Scientist: What stands out at this site on the target, a transcriptional regulator from Clostridioides difficile?

Colleague: A helical glutamate that meets three framework side chains of our nanobody binder. Every structure and binding verdict here comes from computation, not experiment.

Scientist: The target sequence is: MNNRIRQLRELKKLTQVDFGEVLGMTKNEIYNLESGRTKIKEKDIKLIISTFKVSETWLREGKGEIFKKGYEDDKKIAEITTLFMKLTPSLQDYALQQIKDLEKLQTLFIKDIRKSLK

The starting nanobody, numbered sequentially along its chain, is: DVQLQESGGGLVQAGGSLRLSCAASGSISSISLMGWWRQAPGKEREFVARILDGKETYLADSVKGRFTISIDSAENTLALQMNRLKPEDTAVYYCFAYDGELYWGQGTQVTVSS

This is the structural model for those sequences.
Amino acid sequence: MNNRIRQLRELKKLTQVDFGEVLGMTKNEIYNLESGRTKIKEKDIKLIISTFKVSETWLREGKGEIFKKGYEDDKKIAEITTLFMKLTPSLQDYALQQIKDLEKLQTLFIKDIRKSLK
Amino acid sequence: DVQLQESGGGLVQAGGSLRLSCAASGSISSISLMGWWRQAPGKEREFVARILDGKETYLADSVKGRFTISIDSAENTLALQMNRLKPEDTAVYYCFAYDGELYWGQGTQVTVSS
Repeated sequence: MNNRIRQLRELKKLTQVDFGEVLGMTKNEIYNLESGRTKIKEKDIKLIISTFKVSETWLREGKGEIFKKGYEDDKKIAEITTLFMKLTPSLQDYALQQIKDLEKLQTLFIKDIRKSLK
Repeated sequence: DVQLQESGGGLVQAGGSLRLSCAASGSISSISLMGWWRQAPGKEREFVARILDGKETYLADSVKGRFTISIDSAENTLALQMNRLKPEDTAVYYCFAYDGELYWGQGTQVTVSS
């Protein structure tokens, strides 16, 4: 786990100082954690997973991909929700209808691609 | 870029209370991690508190039970409620945010007289 924490920090291009500022640790505490001298606490594991959108299985066991699948989709969903909640009720209804229409278009577009491939 | 601005610092007697605020230039609800660090004269920066996804709070042992961190979505601010203040809490308090990049406020002075 300790080596994977260093790997994550380097992948995110964070210094030990910056990484510590995110986690509430000093540079020395990060050094000790990455070297295996200190044991990471459960709360910090949870913070890393949530903050950096890391796969829990990868962090704990070294298995699978580093980042959760759909990370970029989660960001889009959060942004859409924020913008949607700022709209008036009538504009919310309009926005929802536009999304429904796009879903229908996507279905038709997939059908047309399958047709043209045959 | 996120711009952070602290307010609410000042002079208070030991045992008193202060409430710090940190205003963000963008929607605070889109920021996954926010918190506070402090720096006393002649000392290194010390972690105070953080809040993750607007819900999970973590406080340093030195302030646990006395300080509370929260987000006010309506005001678009991060808050630090500081109760039972001690002279040891005297420091410049810095707000920070992380959303893939790390952002800092300019700091606000808190002075606790004995």

Is Arg50→Tyr in CDR2 harmful or helpful?

Colleague: Very harmful, the predictions say. The binder's arginine pairs with target Asp44, hydrogen-bonds to the Leu23 backbone and rests on Leu47. Tyrosine cannot supply that charge, which may be why the mutant finds no reliable pose.

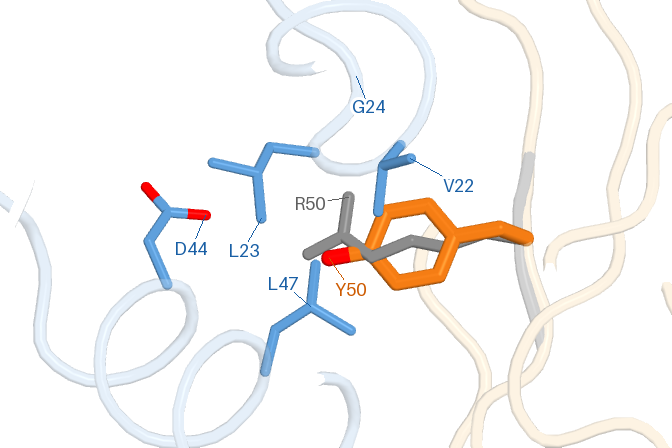
Arg50→Tyr overlaid on the earlier pose near target Leu23, Asp44 and Leu47, with the old side chain gray, the new orange and the target blue. The close-ups each come from a single predicted structure, whose polar contacts are dashed; the description keeps to bonds found in a majority of the models.

Scientist: Is this binder improved by Ser27→Lys + Tyr98→His?

Colleague: It appears not; predicted binding worsens sharply and the pose becomes uncertain. Binder Ser27 in CDR1 has no lasting contact, while Tyr98 in CDR3 covers target Val22, Thr51 and Phe52. Smaller, more polar histidine may suit that greasy patch poorly, though neither substitution is isolated.

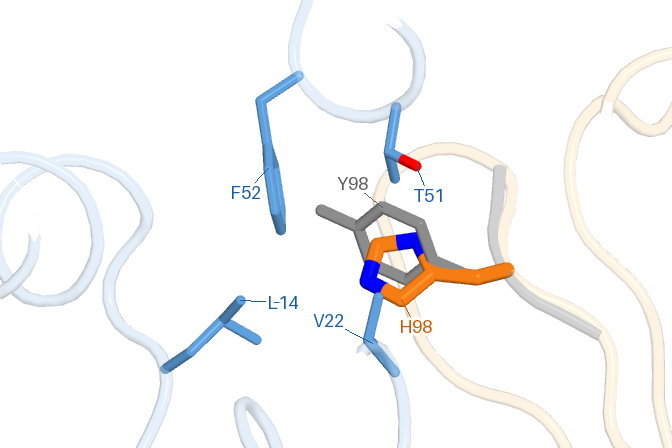
Tyr98→His overlaid on the earlier pose near target Val22, Thr51 and Phe52.

Scientist: Would the Leu33→Val mutant, in CDR1, be a stronger or a weaker candidate?

Colleague: Stronger, as modelled, so it becomes the baseline. Leucine touches target Val22 and Leu47; valine keeps only Val22. The shorter chain may let its neighbours settle: binder Arg50 leaves Leu47 and hydrogen-bonds to target Thr51, while binder Tyr58 takes up Leu47.

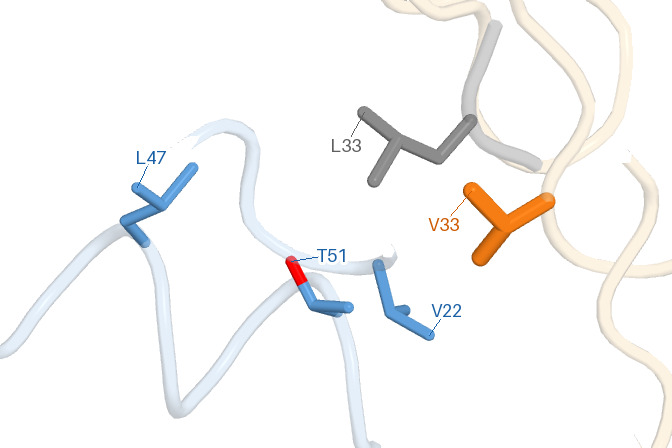
Leu33→Val with target Val22, Leu47 and Thr51.

Scientist: Is Leu102→Glu in CDR3 harmful or helpful?

Colleague: Severely harmful to predicted binding, leaving no trustworthy pose. The leucine lies against target Asp18, near Glu21, so an added negative charge is probably repelled.

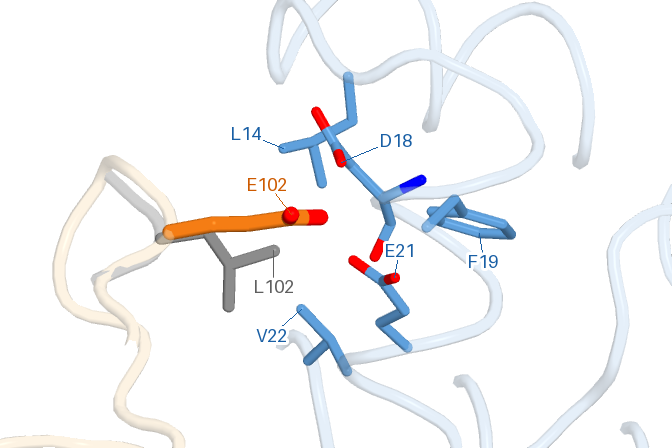
Leu102→Glu overlaid on the earlier pose near target Asp18 and Glu21.

Scientist: Is the baseline improved by Asp53→Ile + Phe96→Ile?

Colleague: It appears not; computed binding worsens. Binder Asp53 in CDR2 forms salt bridges with target Lys53 and Lys75 and a hydrogen bond with Tyr71, all lost with isoleucine. In CDR3, Phe96 grazes target Glu21 and Val22, its replacement only Glu21. Either substitution could contribute.

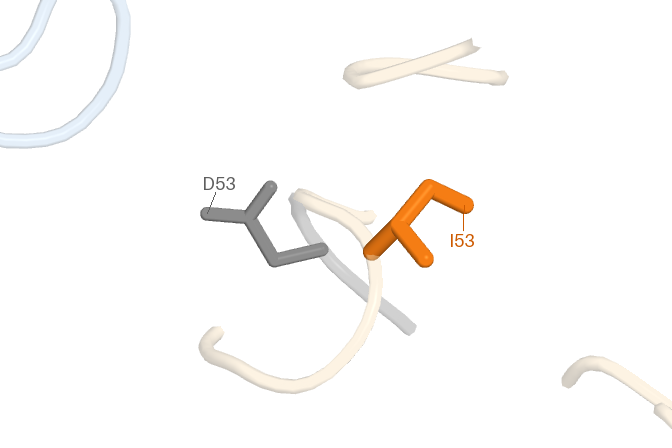
Asp53→Ile, with the old binder overlaid on the new pose and no target residue close enough to draw.

Scientist: Would Tyr58→Glu in CDR2 make a stronger or a weaker candidate?

Colleague: Neither; the predictions are about equivalent. The ring's packing on target Leu47 gives way to light contact with Lys43 and Leu47. Binder Arg50 returns to Leu47, perhaps compensating.

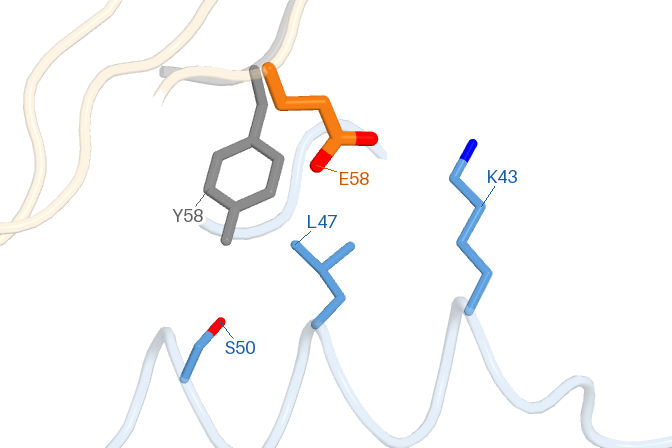
Tyr58→Glu with target Lys43 and Leu47.

Scientist: Is Asp53→Asn harmful or helpful?

Colleague: Harmful, by prediction. Asparagine has a similar shape but no charge, and only brushes target Lys53. Losing both salt bridges and the bond to target Tyr71 is the likely cost.

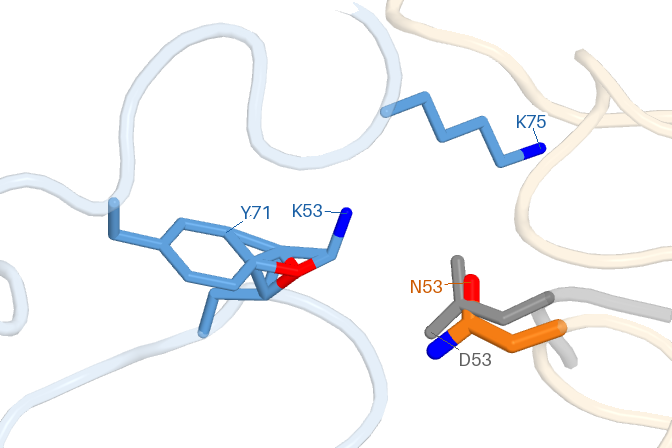
Asp53→Asn with target Lys53, Tyr71 and Lys75.

Scientist: Is the binder improved by Asp53→Gln?

Colleague: It appears not; modelled binding worsens. The longer amide hydrogen-bonds to target Lys53, but one neutral bond seems a poor exchange for aspartate's charged network.

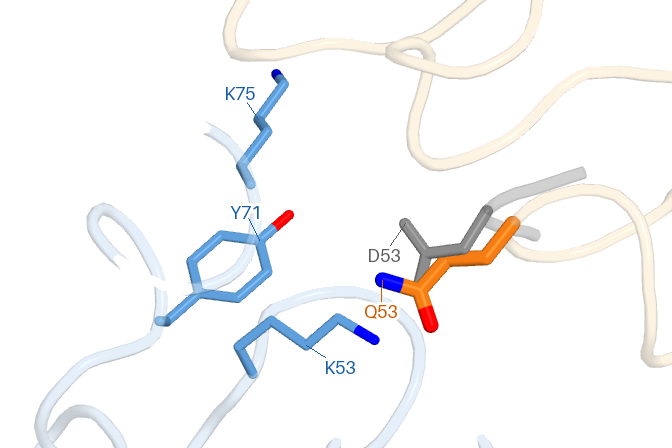
Asp53→Gln with target Lys53, Tyr71 and Lys75.

Scientist: Would the Leu102→Gly mutant be stronger or weaker?

Colleague: Neither; it is predicted to be comparable. Contact with target Asp18 disappears and the pose shifts: binder Trp37 and Arg45 lose their polar bonds to target Glu21, while Trp37 gains Gly20 and binder Arg50 bonds to the Leu23 backbone. Since removing the side chain is tolerated, glutamate's problem is probably its charge.

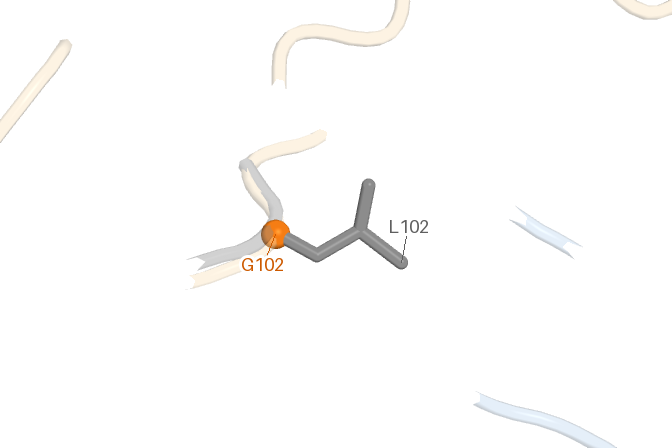
Leu102→Gly, with the old binder overlaid on the new pose and no target residue close enough to draw.

Scientist: Is Ser32→Gln in CDR1 harmful or helpful?

Colleague: Helpful, according to the predictions, and it joins the baseline. Serine only skims target Lys75. Glutamine hydrogen-bonds to the target's Thr51 backbone and to Tyr71, also lying against that ring, so its extra reach plausibly explains the gain. Binder Trp37 also picks up target Met25.

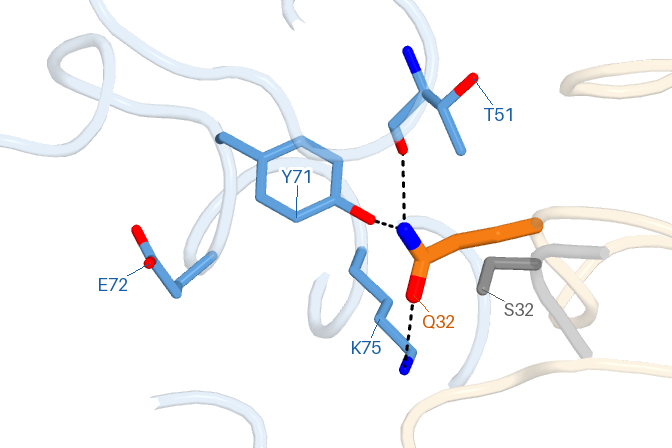
Ser32→Gln with target Thr51, Tyr71 and Lys75.

Scientist: Is the binder improved by Ser27→Met?

Colleague: It appears not; predicted binding hardly changes. In this baseline the serine rests on target Thr82, which methionine merely grazes, suggesting that contact matters little.

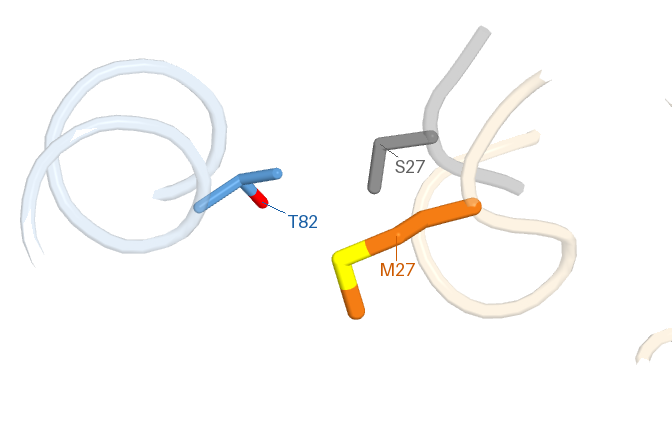
Ser27→Met with target Thr82.

Scientist: Would Asp53→Tyr + Gly100→Glu be stronger or weaker?

Colleague: Weaker, as computed. Tyrosine leans on target Lys53 where aspartate forms a salt bridge. In CDR3, glutamate pairs with target Lys75, which glycine hardly reaches. The result fits the other Asp53 replacements, but these two substitutions cannot be separated.

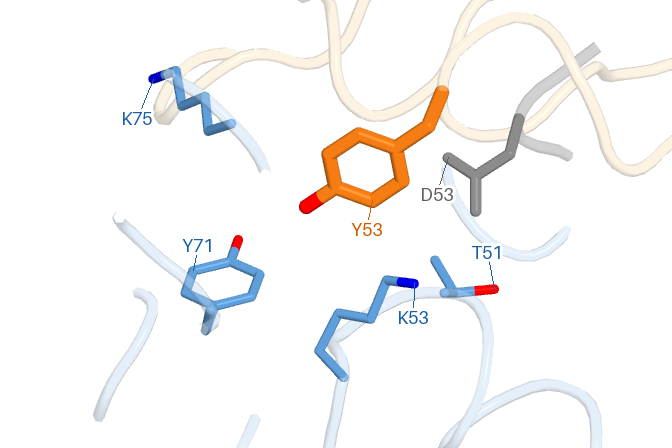
Asp53→Tyr with target Lys53, Tyr71 and Lys75.

Scientist: Is Phe96→Tyr harmful or helpful?

Colleague: Harmful, the modelling suggests. The added hydroxyl turns a faint touch into hydrogen bonds with the target backbone at Glu21 and Val22. However, binder Val33 loses target Val22, Arg50 loses Thr51, and Leu102 loses Glu21. Accommodating the hydroxyl may disturb more than it adds.

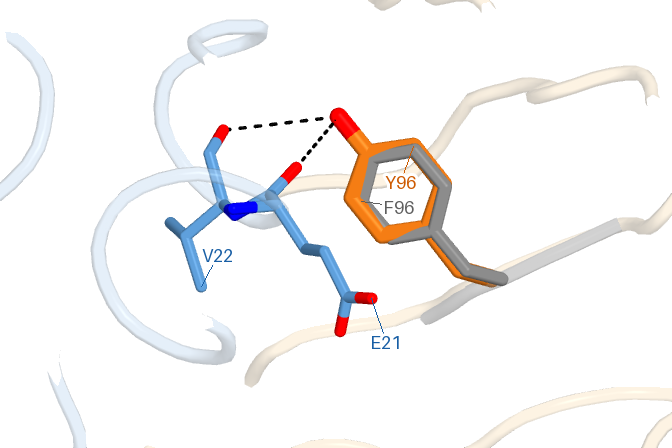
Phe96→Tyr with target Glu21 and Val22.

Scientist: Is the binder improved by Tyr58→Thr + Gly100→Ala?

Colleague: It appears so in the predictions, and both enter the baseline. Threonine touches target Leu47 less than tyrosine does, and alanine drops glycine's faint contact with Lys75. Binder Phe96 now sits against target Val22, perhaps a closer central fit, but neither substitution can be credited alone.

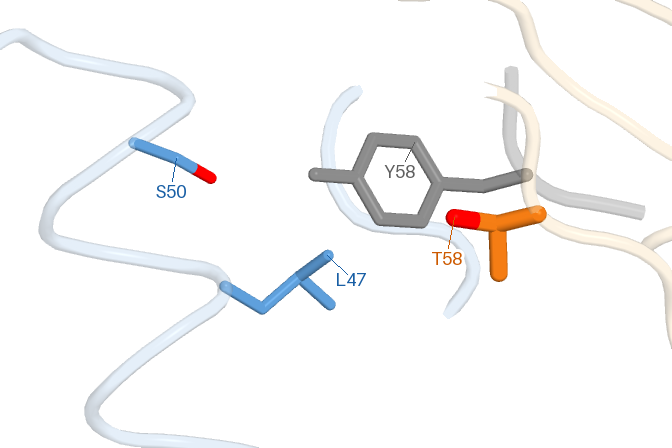
Tyr58→Thr with target Leu47 and Ser50.

Scientist: Would Asp99→Asn in CDR3 be stronger or weaker?

Colleague: Neither; it seems equivalent in predicted binding. This aspartate only brushes target Lys75, and asparagine makes no lasting contact. Without a salt bridge, there is presumably little to lose.

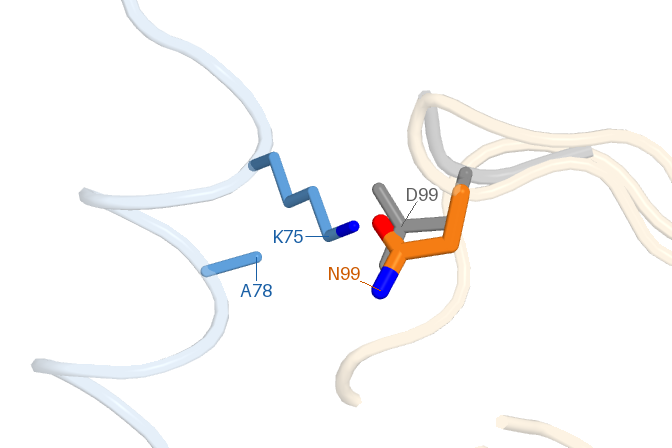
Asp99→Asn with target Lys75 and Ala78.

Scientist: Is Met34→Ile + Thr58→Lys harmful or helpful?

Colleague: Strongly harmful, by prediction. Binder position 34 in CDR1 has no stable target contact either way. Lysine trades threonine's light touch on target Leu47 for a bond to the Leu23 backbone. Binder Arg50 loses its bonds to target Val22 and Thr51, and Trp37 loses Met25. Lysine may displace the arginine, or isoleucine may alter the binder's internal packing.

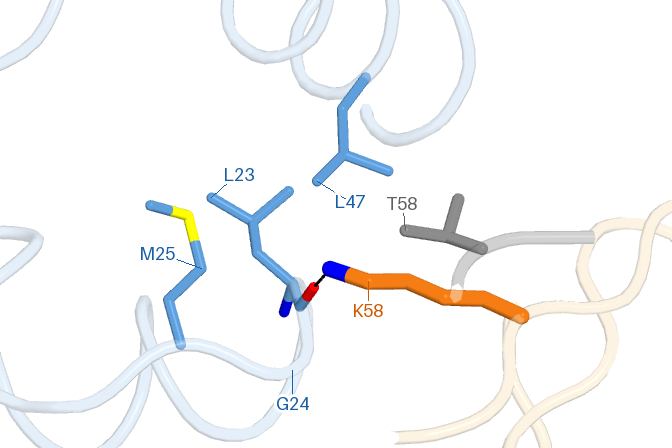
Thr58→Lys with target Leu23, Gly24, Met25 and Leu47.

Scientist: Is the present baseline improved by Ser27→Met?

Colleague: It appears not; the prediction stays about level. Serine now has no consistent partner, whereas methionine lies on target Glu79 and Leu83. Packing at this outer edge seems to earn little.

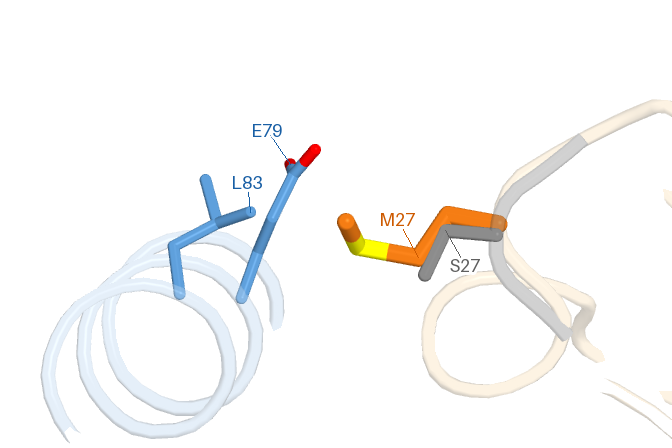
Ser27→Met near target Glu79 and Leu83, with the old binder overlaid on the new pose.

Scientist: Would Ser27→Met + Lys55→Gly be stronger or weaker?

Colleague: Weaker, as modelled. Methionine makes the same contacts as when it is alone, which points to Lys55→Gly in CDR2. Neither residue there holds the target, although binder Trp37 loses target Met25. The contacts offer no clear explanation; glycine might loosen the loop.

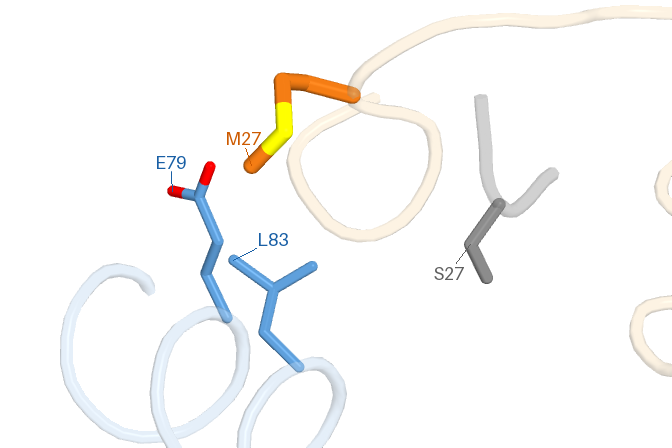
Ser27→Met in the double mutant near target Glu79 and Leu83, with the old binder overlaid on the new pose.

Scientist: Which design comes out best?

Colleague: The one carrying Ser32→Gln + Leu33→Val + Tyr58→Thr + Gly100→Ala. Its predicted binding is far better than the starting design's, with moderate confidence in the interface.

Its sequence is: DVQLQESGGGLVQAGGSLRLSCAASGSISSIQVMGWWRQAPGKEREFVARILDGKETTLADSVKGRFTISIDSAENTLALQMNRLKPEDTAVYYCFAYDAELYWGQGTQVTVSS

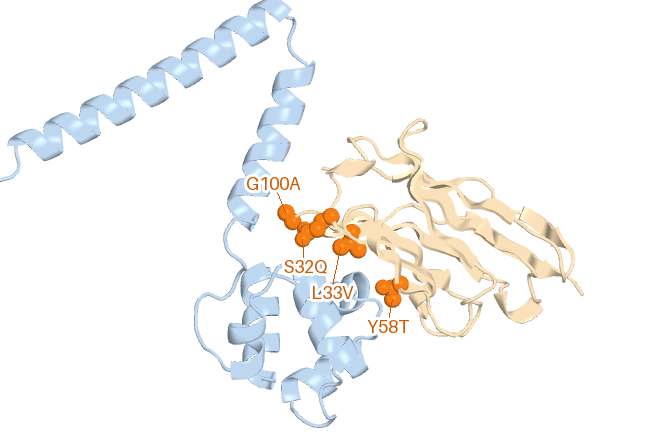
The whole final complex, target pale blue and binder pale orange, with side chains that differ from the start as orange spheres.

Scientist: So what does this target want from a binder?

Colleague: The predictions favor a nonpolar centre bordered by well-placed polar groups. Binder Val33, Phe96 and Tyr98 cover target Val22, with Tyr98 extending to Leu14 and Phe52. Framework Trp37, Arg45 and Trp104 surround target Glu21, and Phe47 lies on Gly24, though none of those four is varied here.

At the border, they favor arginine at binder position 50 and glutamine at 32, both bonding to target Thr51, and aspartate at 53 facing target Lys53. Binder positions 27 and 99 tolerate some change, and 58 needs no ring.

They argue against an acid at binder position 102, a hydroxyl on Phe96, tyrosine at 50 and an uncharged residue at 53, and against new hydrogen bonds that come at the expense of the surrounding fit.